Engineer: The target is an archaeal PemK-like protein: MLKNSSKYKQGDIVVLELPFTDLLGSKLRPVLVLNAIDLGDDMIVAKITSSPGLHRIPITQSDLSIGRLKKETSYIDCSSIFTVEKKLVVKVVGRLTDESLLKVKKELSSIFGLK

The starting nanobody, numbered sequentially along its chain, is: EVQLAESGGGLVEPGGSLRLSCAASGRISYIADMGWGRQAPGKQRELVATIDEDGSSKYVDSVKGRFTISRDNAKNTVYLQMNSLKPEDTAVYYCNAVYIDEDQDWWFSWGQGTQVTVSS

Predicted starting complex, target first:
Amino acid sequence: MLKNSSKYKQGDIVVLELPFTDLLGSKLRPVLVLNAIDLGDDMIVAKITSSPGLHRIPITQSDLSIGRLKKETSYIDCSSIFTVEKKLVVKVVGRLTDESLLKVKKELSSIFGLK
Amino acid sequence: EVQLAESGGGLVEPGGSLRLSCAASGRISYIADMGWGRQAPGKQRELVATIDEDGSSKYVDSVKGRFTISRDNAKNTVYLQMNSLKPEDTAVYYCNAVYIDEDQDWWFSWGQGTQVTVSS
């Protein structure tokens, strides 16, 4: 698993350090990297959550080509997309298989009305 | 709820050696990374070394070849063997970890620190 890398690829699952960090530690948030092209200091990401829902793609350990998830099912929330700075990344914790990334792309295409 | 407990700091002469230890305890499901940072007087805390679950390690250039990080996954413990110590290595050394707790949330946490002083 890459550490301290400034380069992240579409399909990487990373954990981010959010602003409310206290002195002894911070809760990290998992997100899926969506951008296929370099956006400089930024990335476009989808939220990963523990709850099923509309436009949410279930993922388990078998959906990763690299890395580790929780033993419970996680969900990529394709309707919760935002831009973050790369400097907020603490660690790359996994990467989706090409097959699972394709499922996400199909859902995004539907959401955005793309062919 | 998770505690990181450092030990092994102390006063040592230039060229000497110390071995730091740090044990993680509490409601931990899985530890991805463990590591060490340090904060010298008047400076910001910097990462020094990291080691992942597979034993792959990385170091800042100033300690490469002199410091060795290792971990014992059965004990949730990370070690830092510091050889050929220099006065510039004087700092409070902090253990850190990237982990999943028992509620399945990811965290990055620091320990309380242990003082290392290298002086004649």

Analyst: All structures and binding changes discussed here are a model's predictions, not observations.

Engineer: What happens when the nanobody takes Y30G and A32L in CDR1 and F108I in CDR3?

Analyst: This candidate scores level with the starting design, which remains the parent. Y30 rests against target R68 and A32 against target K91, and neither replacement keeps a steady contact. I108 retains the backbone hydrogen bond to target S26 and the packing against L28, and also reaches E17. Binder R45 and W110 gain polar bonds to E17, so gains and losses may cancel.

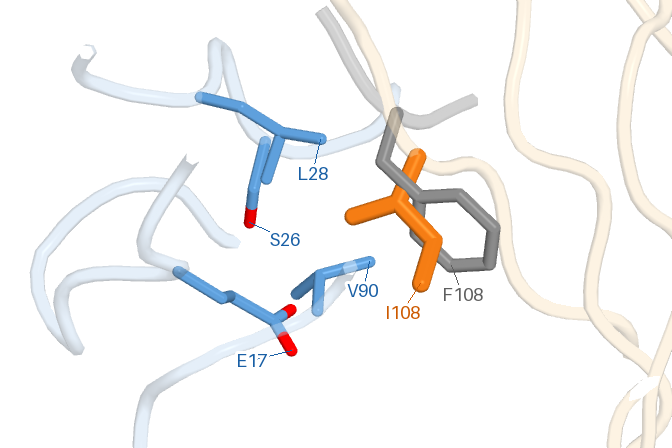
F108I is shown near target E17, S26, L28 and V90, with the old side chain gray, the new one orange and target residues blue. Here and below, any dashes link polar atoms that lie close in one sampled model; the description keeps to bonds found in a majority of the models.

Engineer: What about Y30M with D33N, both in CDR1?

Analyst: They are predicted to weaken binding greatly. In the parent, Y30 lies against target R68 and D33 forms a salt bridge with target K91. Asparagine keeps aspartate's shape but drops its charge, which may matter, though the candidate has no reliable pose to show it.

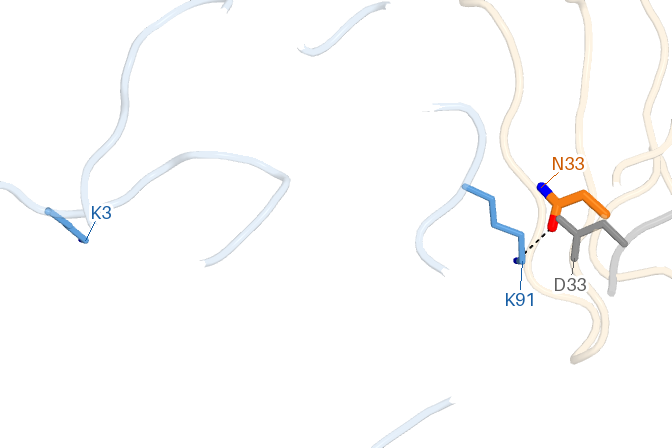
D33N is shown with target K3 and K91.

Engineer: Suppose D33N comes with A32F and, in CDR2, T50S.

Analyst: The calculation disfavors that set. A32 and D33 both meet target K91 in the parent, while T50 makes no lasting contact. The mutations add bulk and remove a charge beside that lysine, but the binder's placement is too uncertain to single out either effect.

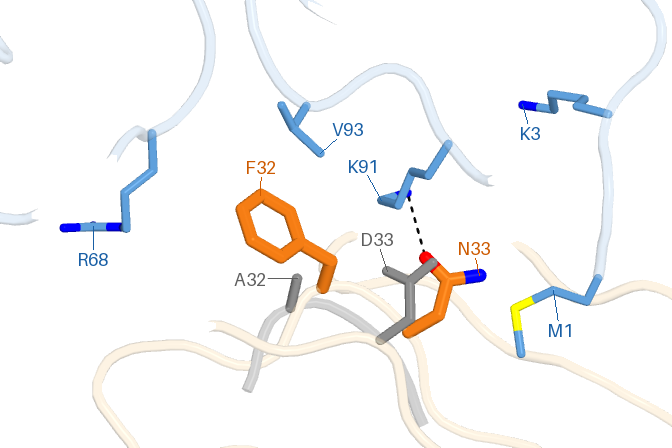
A32F and D33N are shown with target residues including R68, K91 and V93.

Engineer: And A32L with D52W in CDR2?

Analyst: That candidate scores far below the parent and has no dependable pose. A32 touches target K91 in the parent, whereas D52 has no steady partner. A32L was tolerated in the first candidate, so I suspect the bulky tryptophan or the lost charge, though neither is isolated.

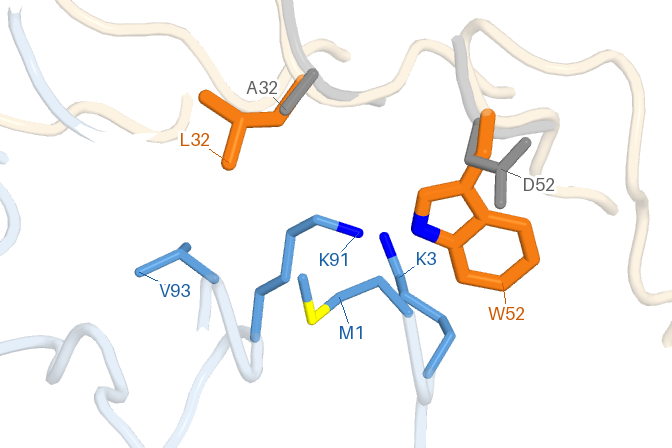
D52W and A32L are shown near target K3, K91 and V93, with the variant laid onto the parent's pose.

Engineer: How do Y30L, D33Y and F108L fare together?

Analyst: They are computed to be strongly unfavorable. They alter the parent's contacts with target R68, K91 and L28 at once, and tyrosine cannot form D33's salt bridge. The model cannot place this candidate with confidence, so the cause stays open.

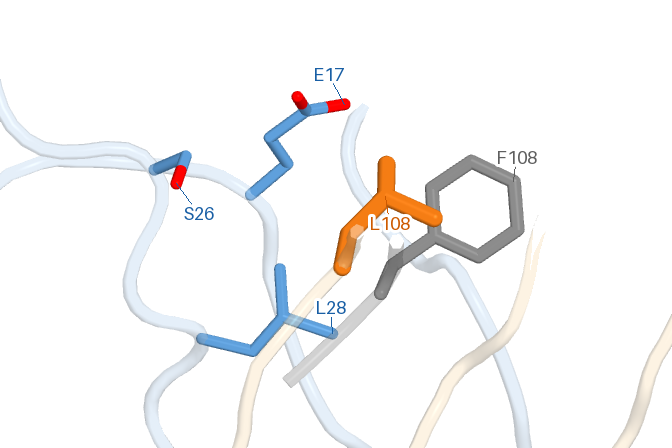
F108L is shown with target E17, S26 and L28.

Engineer: What does D33T do alongside S109Y in CDR3?

Analyst: The pair is heavily disfavored by the calculation. Threonine removes the charge facing target K91, and tyrosine puts a large ring where S109 only grazes target L24 and G25. Either could be costly, but no trustworthy pose emerges. The starting design is still the parent.

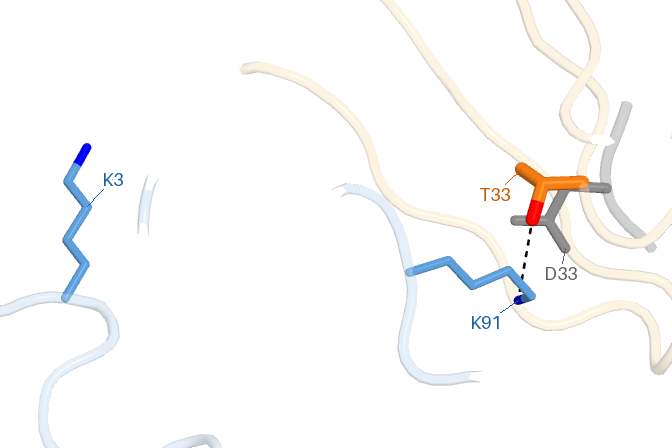
D33T is shown with target K3 and K91.

Engineer: What about K58E in CDR2 with F108L?

Analyst: These are predicted to strengthen binding, and the candidate becomes the parent. L108 keeps phenylalanine's backbone hydrogen bond to target S26 and its packing against L28, so an aromatic ring seems unnecessary there. Binder D103 gains a backbone hydrogen bond to target K71. Position 58 has no steady contact before or after. A negative charge may suit this lysine-rich target, but the two mutations cannot be separated.

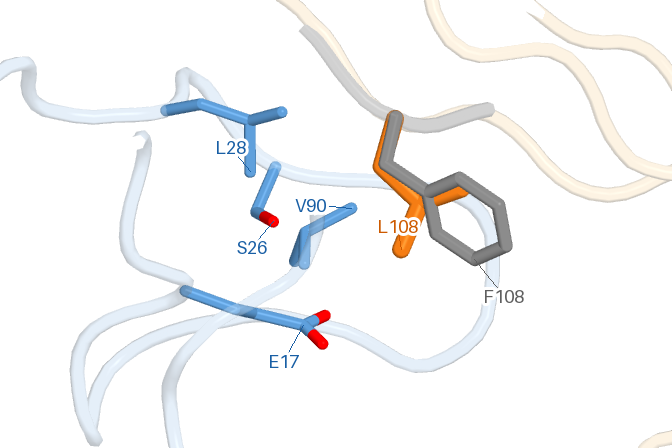
F108L is shown with target E17, S26, L28 and V90.

Engineer: From that parent, what do I100M and D103L in CDR3 give?

Analyst: The calculation shows no real change, so neither is kept. I100 sits against target K70, while methionine only brushes R68. L103 loses the hydrogen bond to target K71 and just skims K70. Binder framework residue L47 gains contact with target M1, perhaps offsetting those losses.

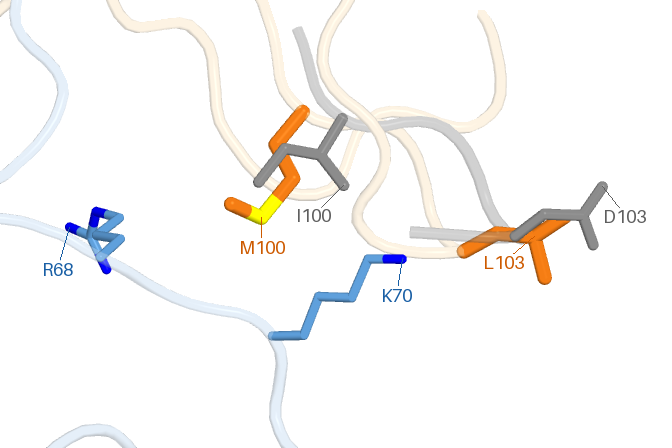
I100M and D103L are shown with target R68 and K70.

Engineer: And Y30T with D33Q?

Analyst: That scores below the parent. Position 30 only grazes target R68 with either side chain. Q33 gives up aspartate's salt bridge and close packing with target K91, keeping only a light touch. Binder D52 pairs with K91 instead, apparently without making up the difference.

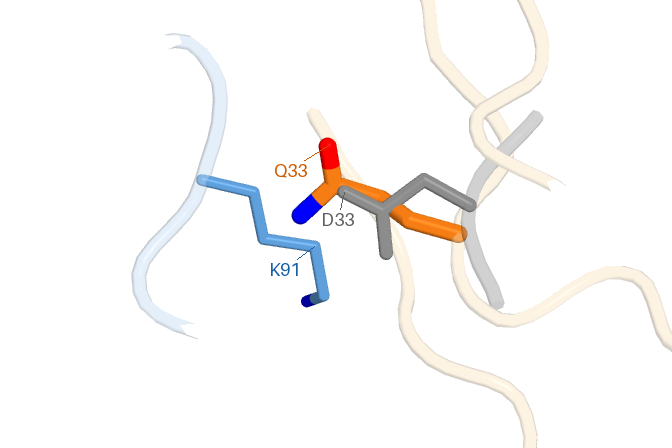
D33Q is shown with target K91.

Engineer: How about I100N and D105Y, both in CDR3?

Analyst: Binding is predicted to weaken. Y105 still lies along target K27 but cannot form aspartate's salt bridge. The smaller, polar N100 has only slight contact with target K70, and binder D103 loses its bond to K71. The missing charge pair is a plausible cause among several.

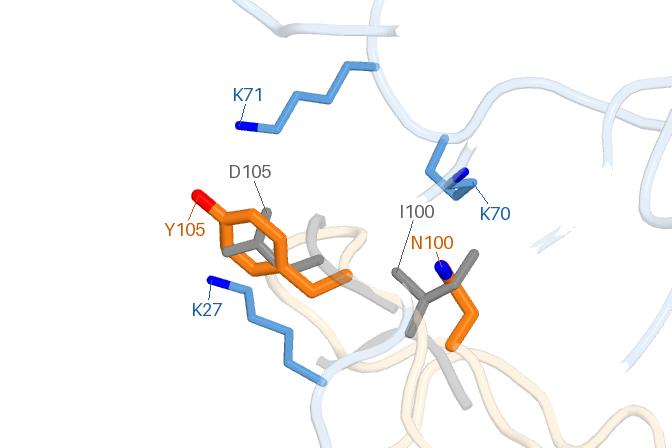
D105Y and I100N are shown with target K27, K70 and K71.

Engineer: What of I31L in CDR1 with I100L and Q104G in CDR3?

Analyst: The calculation favors them, and all three enter the parent. Position 31 has no steady target contact either way. I100 leaned on target K70 and Q104 on K70 and K71, whereas L100 only brushes L69 and K70, and G104 only K70. Binder D103's bond to K71 also goes, while E58 gains contact with target L2. These mostly lighter contacts do not explain the gain. Glycine might let the loop bend more comfortably, but that is conjecture.

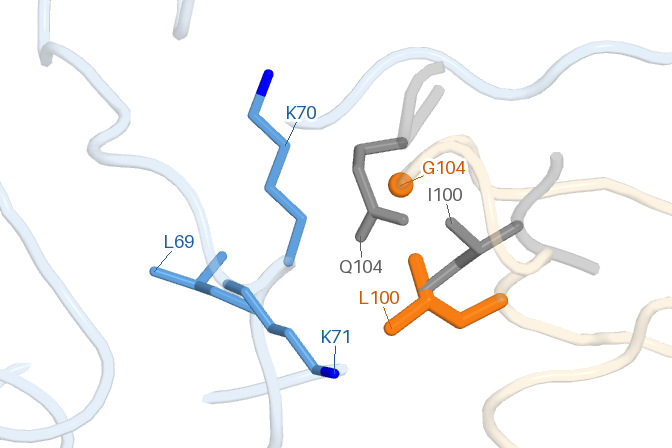
Q104G and I100L are shown with target L69, K70 and K71.

Engineer: What happens with D33M plus D54Y in CDR2?

Analyst: The pair is computed to be favorable and makes the new parent. M33 loses the salt bridge but still packs against target K91, as a long nonpolar side chain can along a lysine's hydrocarbon stem. Binder E53 forms a salt bridge with K91 in this design. Y54 lightly touches target I66 and G67, where aspartate had no steady contact. Neither mutation can take sole credit, but position 33 evidently need not be charged.

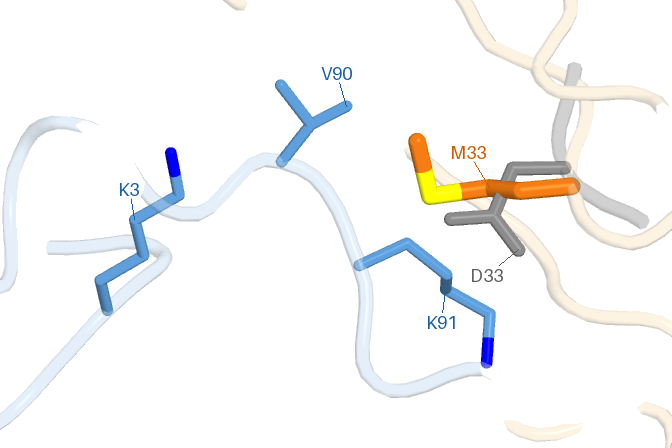
D33M is shown with target K3, V90 and K91.

Engineer: What if M33D restores the aspartate, together with E58Y?

Analyst: That scores about the same, and the parent stands. D33 recovers its salt bridge with target K91, while position 58 trades packing against target L2 for a faint contact with N4. The effects could cancel, or both could be small.

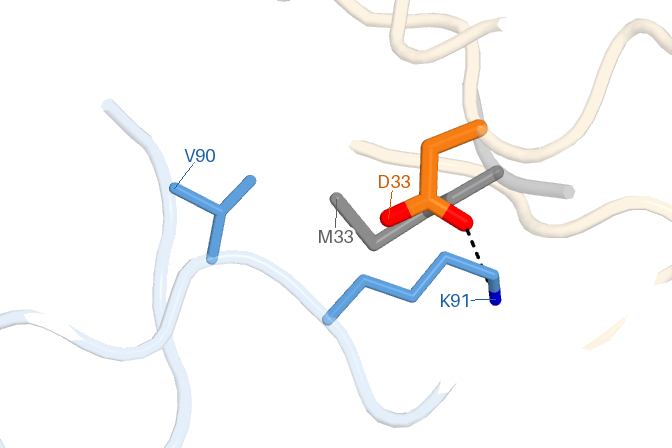
M33D is shown with target V90 and K91.

Engineer: How do S29R in CDR1 and D52E fare?

Analyst: They are predicted to weaken binding sharply, despite forming new bonds. S29 only skims target R68, whereas arginine hydrogen-bonds to the backbone of target K70. Position 52 goes from grazing target K91 to a salt bridge with it, but binder E53 loses its own. That bridge merely changes hands, and arginine beside a positive target loop may carry an electrostatic cost.

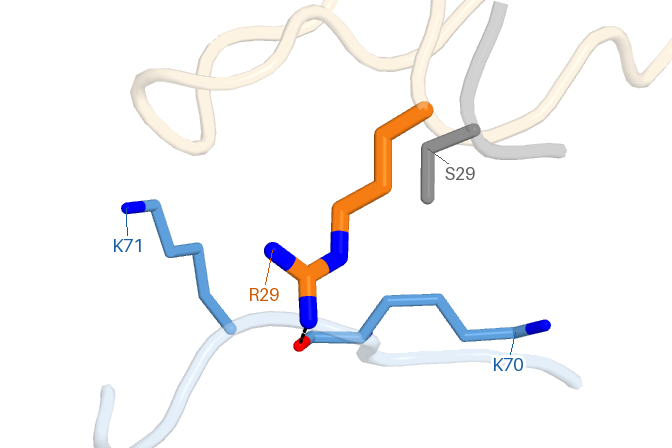
S29R is shown with target K70 and K71.

Engineer: And L100W with D105Y?

Analyst: This candidate scores far below the parent. W100 presses against target R68, L69 and K70, which leucine only brushes, so more contact is no guarantee of a gain. Y105 again keeps the packing with target K27 and loses the salt bridge. Both candidates carrying D105Y are disfavored, which suggests the charge matters, although both also change position 100.

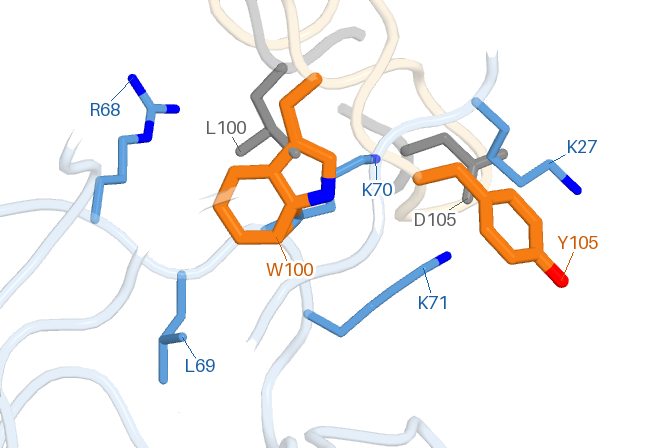
L100W and D105Y are shown with target K27, R68, L69, K70 and K71.

Engineer: What about L100I with L108Y?

Analyst: The calculation strongly disfavors them. I100 settles against target R68 in place of leucine's light contacts along that loop. Y108 keeps the backbone bond to target S26 and the packing against L28, and adds E17 and V90. The contacts alone do not explain the drop. Earlier parents carried I100, so I suspect tyrosine's hydroxyl is poorly accommodated, though that is not isolated.

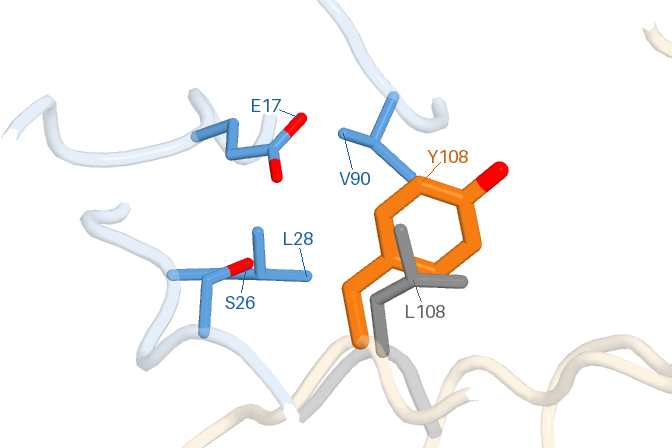
L108Y is shown with target E17, S26, L28 and V90.

Engineer: Which design comes out best overall?

Analyst: The one carrying I31L, D33M, D54Y, K58E, I100L, Q104G and F108L. It scores far above the start, with a moderately confident predicted interface, and its sequence is: EVQLAESGGGLVEPGGSLRLSCAASGRISYLAMMGWGRQAPGKQRELVATIDEYGSSEYVDSVKGRFTISRDNAKNTVYLQMNSLKPEDTAVYYCNAVYLDEDGDWWLSWGQGTQVTVSS

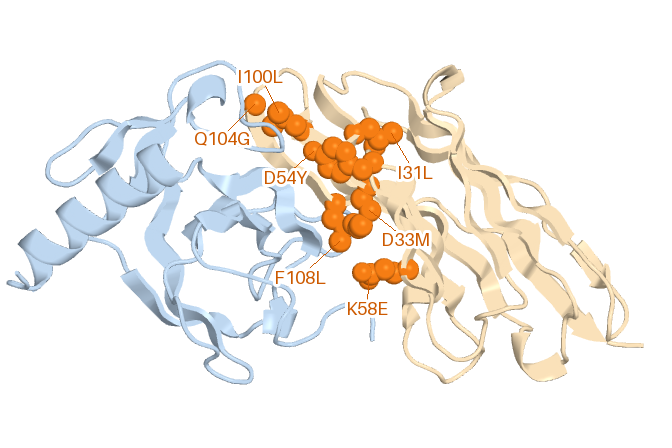
The whole final complex is shown with the target pale blue, the binder pale orange and side chains that differ from the start as orange spheres.

Engineer: So what does this target want from a binder?

Analyst: The predictions favor a CDR3 that runs along target S26 to L28, with backbone hydrogen bonds from binder positions 106 and 108. W106 covers the nonpolar V15, L28 and V93, and W107 lies against S26 and K27, though neither tryptophan was varied. Position 105 appears to want an acid for target K27. Position 108 suits a nonpolar side chain, with leucine in the best design.

At target K91, the predictions favor close packing from methionine or aspartate at binder position 33, with an acid nearby such as E53. Binder Y30 against target R68, and L47 and E58 against target L2, complete the interface. Leucine at 100 and glycine at 104 show that light contact with the target's K70 loop can suffice.

The changes to avoid come from disfavored combinations, so each is tentative: asparagine, glutamine, threonine or tyrosine at 33, tyrosine at 105, 108 or 109, tryptophan at 52 or 100, and arginine at 29 beside the target's positive loop.